# Varying a nanobody against a tRNA-binding domain

The target was the tRNA-binding domain of the phenylalanine--tRNA ligase beta subunit from Ralstonia nicotianae.

Target sequence: APPFSQIVVGHVVEVNKHPDADRLNVCKVDAGTGELLQIVCGAPNVSVGIKVPCALVGAELPPGDDGKPFKIKIGKLRGVESYGMLCSARELKLSEEHGGLLILPEDTPVGADIR

Starting nanobody (VHH): EVQLVESGGGLVQPGGSLTLSCAASGFTFSIPFMAWYRQAPGKKRELVAGIDDYGDTDYADSVKGRFTISRDNAKNSVYLQMNSLRAEDTAVYYCAATRFVNYVTEDAAYWGQGTLVTVSS

A model of the two together, with the target as the first chain:
């Protein structure tokens, strides 16, 4: 199994430009949690309607070069709070793909564990 | 062991220029995002400029038009060209790198030791 936890299918329902950062977008994401999550995202391919891996607060991502798992926390990016992370395949160590977010099939159930 | 080593700091007169360099080593993957932060005495550390592995950049408003970030992906190196320097640019400049292009916080970054830039006549 891939070495991560608490990463689910997220459906991006809103994308707005970050007020203070040119490369960032403030997204609203339905991850099956009962409320939309505000997530700040820097990926070039984020758009309304896509389904992507969404790492919830508390999710553990594969270890980095320091050998330790990385746990997702509530973040603040240029003054805007972010309640998770939208993931690429590279960030999940599922492939060496260079691109942005891992786009999941349109019919993938929102909130499903992506493993 | 992951290391970030900054260089290029020094004393420069107002209106002058400096180029900062940061070499990253010990990473087992291409680094998605690299950035320069700075911290002036008595102030909080602030983002100066960032660049992702696609070449997309972000700048603090205080440095737009004066500073340019660039990177050499083959060397895992990032550079900051600082022009039209002002006294308020005096700070320790830190290089940062993260494995996440989509999640950029100080908590996710690897940091260098810093290089001092002093702008004074």
């Amino acid at each position: 199994a891939p070495p991560f936890s608490q990463i689910v299918v997220g459906h991006v329902v809103e994308v707005n430009k970050h007020p203070d950062a040119d490369r960032l977008n403030v997204c609203k994401v339905d991850a099956g949690t009962g409320e939309l999550l505000q997530i700040v995202c820097g990926a070039p391919n984020v758009s309304v309607g896509i389904k992507v891996p969404c790492a919830l607060v508390g999710a553990e991502l594969p270890p980095g070069d320091d050998g330790k798992p990385f746990k997702i926390k509530i973040g603040k990016l240029r003054g805007v709070e972010s309640y998770g992370m939208l993931c690429s395949a590279r960030e999940l160590k599922l492939s060496e793909e260079h691109g942005g977010l891992l786009i999941l099939p349109e019919d993938t159930p929102v909130g499903a564990d992506i493993r | 062991e992951v290391q970030l080593v900054e260089s290029g700091g020094g004393l420069v007169q107002p209106g002058g220029s400096l180029t900062l360099s940061c070499a990253a080593s010990g990473f087992t993957f291409s680094i998605p995002f690299m950035a320069w932060y700075r911290q002036a005495p008595g102030k909080k550390r602030e983002l100066v400029a960032g660049i992702d592995d696609y070449g997309d950049t972000d700048y603090a408003d205080s440095v737009k038009g004066r500073f340019t970030i660039s990177r050499d992906n083959a060397k895992n190196s990032v550079y900051l060209q600082m022009n039209s320097l002002r006294a308020e640019d005096t700070a320790v400049y830190y290089c940062a790198a993260t494995r996440f292009v989509n999640y950029v916080t100080e908590d996710a970054a690897y940091w260098g030791q810093g290089t001092l830039v002093t702008v004074s006549s």

The site on the target combined a hydrophobic patch (L61, F70, M85), exposed loop backbone (G42, A43) and charged residues (R23, D65, R90, E91). Numbering is sequential along each chain, not an antibody scheme, and residues belong to the nanobody unless assigned to the target. All structures and outcomes here are computed predictions, not assay results. Each step was compared with the parent, the best design up to that point.

## Around target R23

Step 1 made V104G in CDR3, where valine grazed target R23 and L77. The predicted verdict was neutral, and the parent stayed. Glycine kept only a faint contact with target L77, suggesting that the valine side chain contributed little.

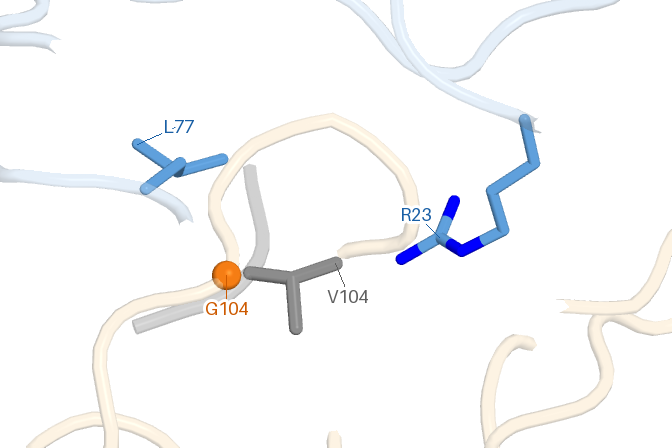
V104G beside target R23 and L77, with the old side chain gray, the new one orange and target residues blue. Each close-up shows one of several predicted models, with close polar atoms joined by dashes; the discussion ignores those that don't recur across predictions.

Step 2 combined F29D/S30Q/D56Q. In CDR1, F29 had no lasting contact and S30 brushed target R90, while D56 in CDR2 just reached target R23. The computed outcome was positive for binding, and this variant became the parent. Q56 rested against target R23 and hydrogen-bonded to the backbone of target G42, whereas D29 and Q30 made little or no contact. The longer, neutral amide may have suited that backbone, though no mutation was tested alone.

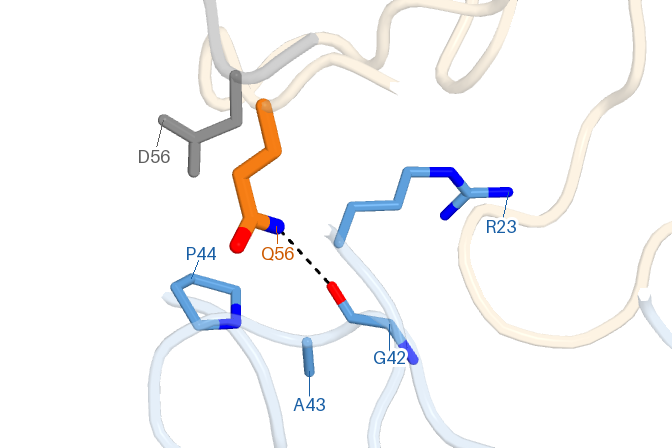
D56Q with target R23, G42, A43 and P44.

Step 3 tried Q56Y/Y103D/Y110K. Q56 held its bond to target G42, Y103 in CDR3 lay against target F70, I72 and M85 and bonded to the backbone of target K73, and Y110 bonded to target D66. According to the prediction, the variant held the target less well, so it was dropped. Y56 touched target P44, but all those bonds disappeared and D103 left the hydrophobic patch. A small charged residue was probably a poor substitute for a ring there, although the mutations were not separated.

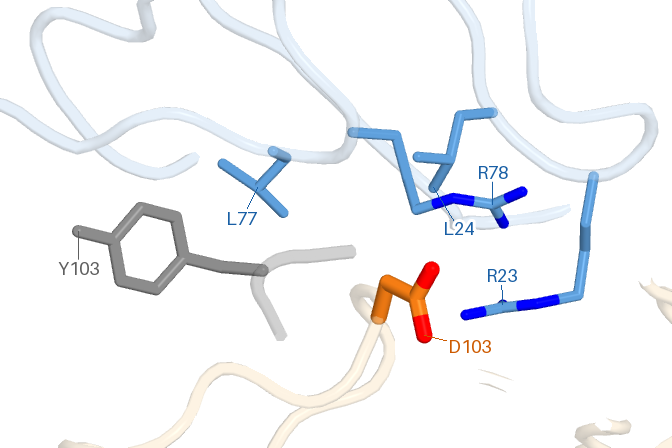
Y103D near target R23, L77 and R78, with the old binder laid onto the new pose.

Step 4 made F33Y in CDR1, where phenylalanine leaned on target R23. Binding was expected to stay about the same, and F33 was retained. Tyrosine made the same contact, so its hydroxyl apparently added little.

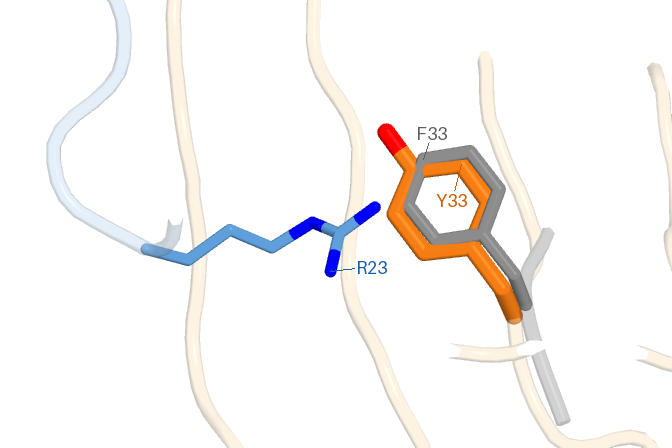
F33Y beside target R23.

## CDR3 against target F70 and E91

Step 5 introduced A108S, replacing an alanine that sat against target F70. The prediction placed it above the parent, and it was carried forward. Serine kept that contact, while farther away P32 met target R90 and Y54 hydrogen-bonded to it. A small shift in pose may have helped, but the local contacts did not explain the gain.

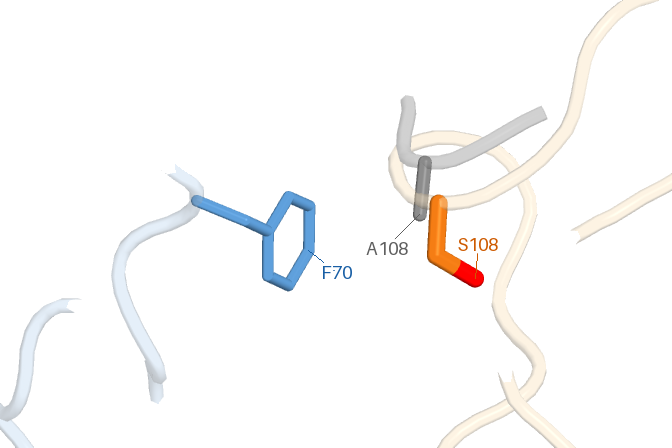
A108S beside target F70.

Step 6 made R99K. The arginine hydrogen-bonded to the backbones of target P62 and E91 and lay against target G64. Predicted affinity was far lower, and R99 stayed. Lysine gave up those contacts for a salt bridge with target D66. Positive charge alone seemed insufficient: arginine's branched tip can bridge backbone carbonyls in a way that lysine's single amine rarely matches.

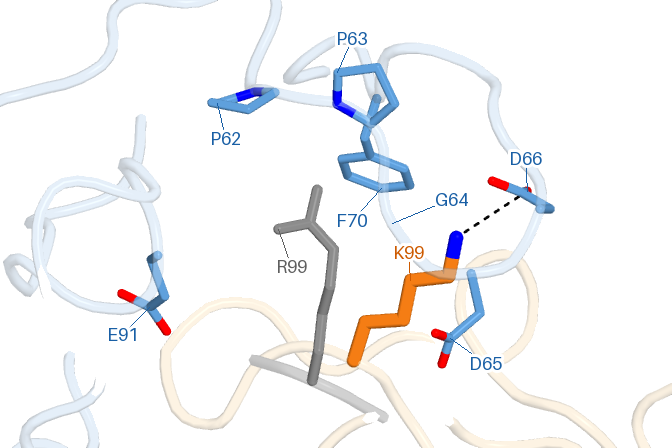
R99K with target P62, G64, D66 and E91.

Step 7 combined T28V/Q56R/F100A. T28 hydrogen-bonded to target D65, Q56 engaged target G42 and P44, and F100 nestled among target L61, F70, M85 and E91. The computed verdict was a large loss, and the set was discarded. No reliable pose emerged, so new contacts could not be read. Removing the F100 ring was a plausible but unproven cause.

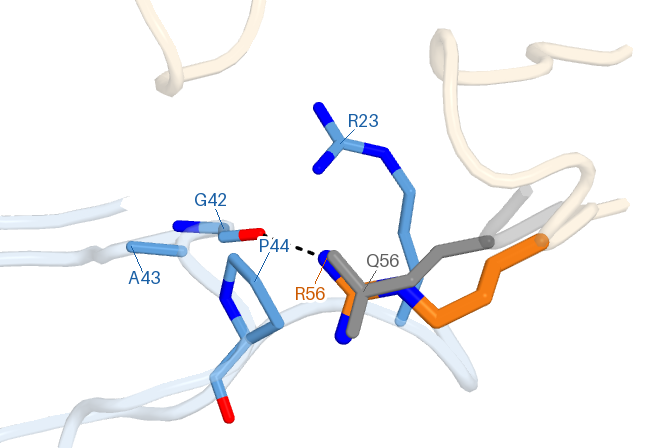
Q56R with target R23, G42, A43 and P44.

Step 8 made N102S. The asparagine hydrogen-bonded to target E91 and the backbones of target G42, A43 and L86. The computed outcome was flat for binding, leaving the parent unchanged. Serine kept the bond to target G42 and touched target C41. The other bonds may have been worth little overall, since polar groups must shed water to form them.

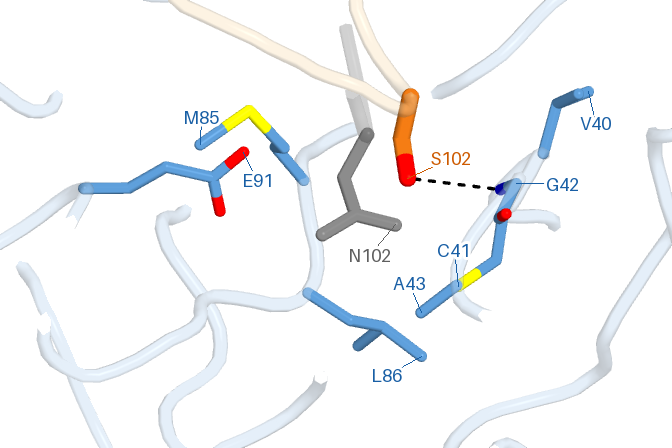
N102S with target C41, G42, A43, L86 and E91.

Step 9 tried F100L/N102S/S108L. F100 filled the hydrophobic patch, N102 held its polar network, and S108 touched target F70. The variant was predicted to be far worse at holding the target and was set aside. L100 no longer reached target L61, S102 touched only target C41, and L108 found no stable partner. Because N102S alone had been neutral, suspicion fell on one or both leucines, or on the combination.

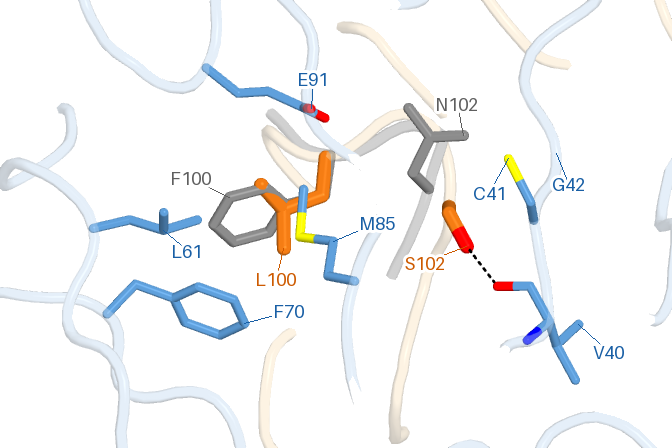
N102S and F100L with target C41, L61, F70, M85 and E91.

## Around target R90, H98 and D65

Step 10 made P32G in CDR1, where proline rested on target R90. Binding was expected to improve, and the variant became the parent. Glycine only skimmed target R90, but Q30 now lay against that arginine and V2 met target D65. A more flexible backbone may have let the loop settle better.

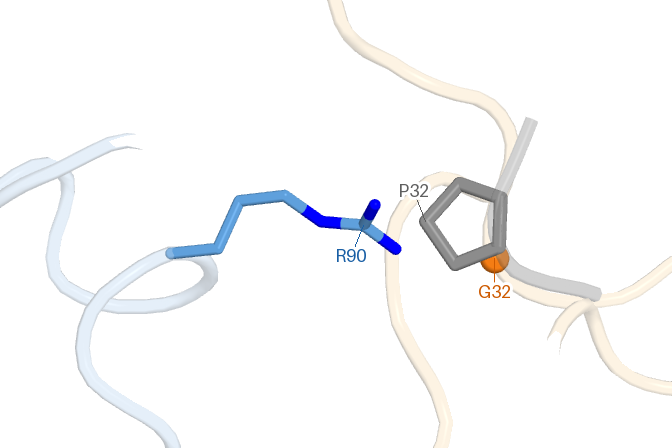
P32G beside target R90.

Step 11 combined I31Q/D53L/V104L. I31 and V104 made little or no contact, whereas D53 in CDR2 formed a salt bridge with target R90 and a hydrogen bond with target H98. Modelling placed the variant far below the parent, which was kept. L53 still touched target H98 but made neither polar interaction, Q31 grazed target D65, and L104 had no lasting contact. The lost charge pair was a likely contributor, though it was not isolated.

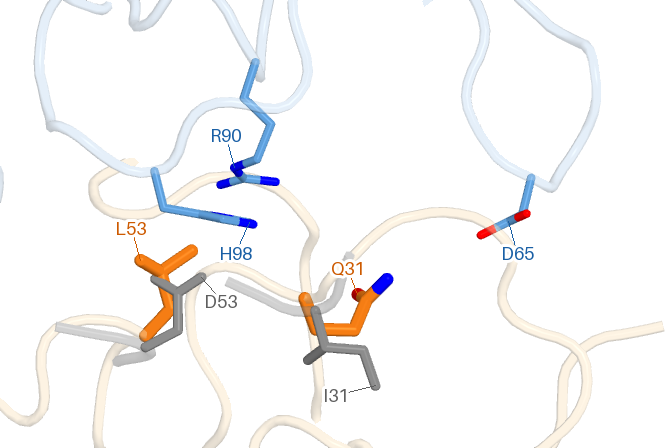
D53L and I31Q with target D65, R90 and H98.

Step 12 made F27H in CDR1, where phenylalanine only just reached target D65. Predicted affinity was about the same, and F27 remained. Histidine made the same glancing contact, as might be expected at the edge of an interface.

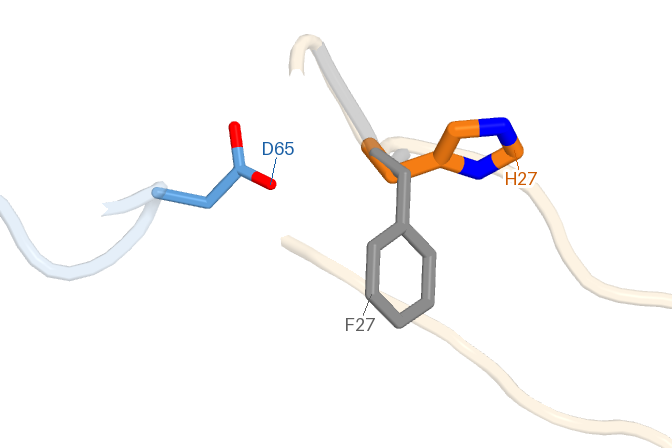
F27H beside target D65.

## Across the three CDRs

Step 13 tried Q30P/Q56R/V104P. Q30 lay on target R90, Q56 bonded to target G42, and V104 brushed target R23 and L77. The predicted verdict was a loss, so the parent stood. Both prolines preserved the earlier contacts, but R56 lost the backbone bond and sat near target R23, while Y54 lost its hold on target P44 and G100. Repulsion between the arginines may have contributed, as may backbone restriction by the prolines.

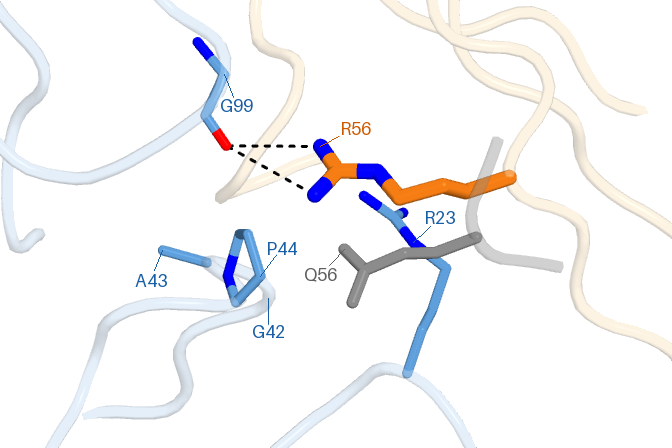
Q56R with target R23, G42, P44 and G99.

Step 14 combined D53N/R99L/Y103R. D53 paired with target R90, R99 bridged the backbones of target P62 and E91, and Y103 covered the hydrophobic patch. The computed outcome was strongly negative for binding, and the set was dropped. The variant could not be placed with confidence. Losing a charge pair, backbone bonds and an aromatic ring together probably cost too much.

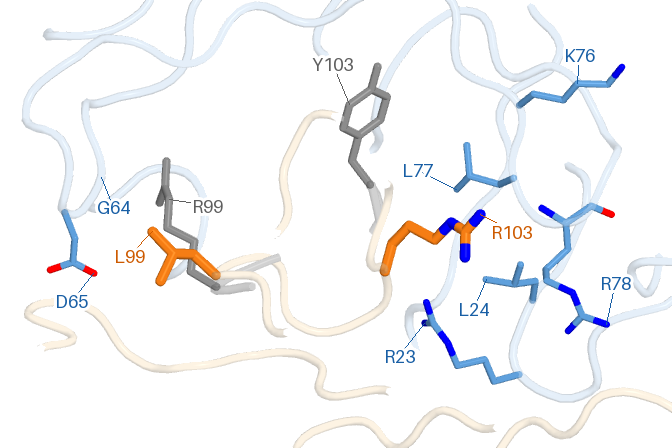
Y103R and R99L near target R23, G64, D65 and L77, with the variant laid onto the earlier design's pose.

Step 15 repeated F33Y in the newer parent, where F33 still leaned on target R23. By prediction, the nanobody held the target no better or worse, and F33 stayed. The contact was unchanged, again suggesting that either ring served.

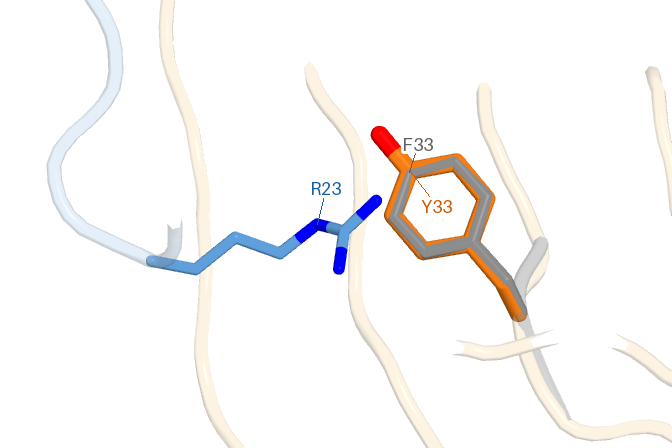
F33Y next to target R23.

Step 16 tried F27D/D53S/D107F. F27 grazed target D65, D53 engaged target R90 and H98, and D107 in CDR3 brushed target F70 and K73. Binding was expected to weaken greatly, and the parent was kept. There was no dependable pose to explain the loss. It fitted a need for aspartate at position 53, though that residue was never changed alone.

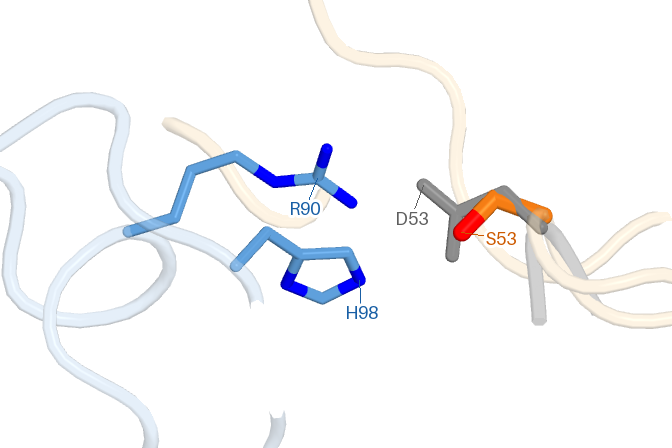
D53S near target R90 and H98, with the variant laid onto the earlier design's pose.

## The whole interface

The best design was the one from step 10, carrying F29D/S30Q/P32G/D56Q/A108S. It ranked far above the start in predicted binding, and its interface was modelled with confidence.

Final sequence: EVQLVESGGGLVQPGGSLTLSCAASGFTDQIGFMAWYRQAPGKKRELVAGIDDYGQTDYADSVKGRFTISRDNAKNSVYLQMNSLRAEDTAVYYCAATRFVNYVTEDSAYWGQGTLVTVSS

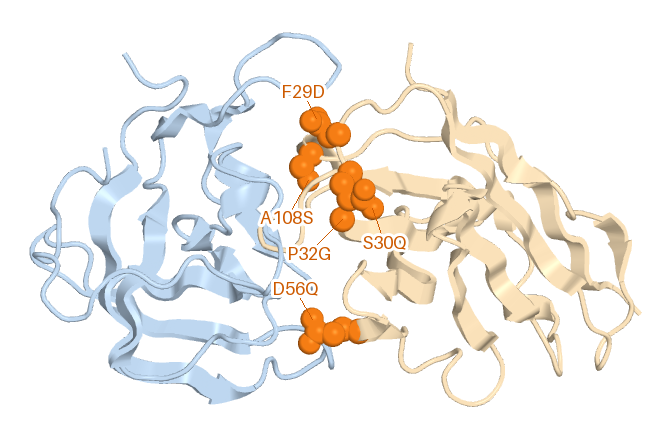
The final complex, with the target pale blue, the binder pale orange and side chains that differ from the start as orange spheres.

The predictions favored arginine at position 99, bonding to the backbones of target P62 and E91, where even lysine fared far worse. They also favored aromatic rings at 100 and 103 over the patch around target F70 and M85, an acidic residue at 53 facing target R90 and H98, and a neutral amide at 56 reaching target G42. The evidence for these four positions came only from combined mutations.

Single mutations supported glycine at 32 and serine at 108, while F27H, F33Y, N102S and V104G made little predicted difference. The changes to avoid, by these predictions, were replacing R99 and, less certainly, removing the rings at 100 or 103, neutralizing D53, adding bulk at 108, or placing a positive charge at 56 beside target R23.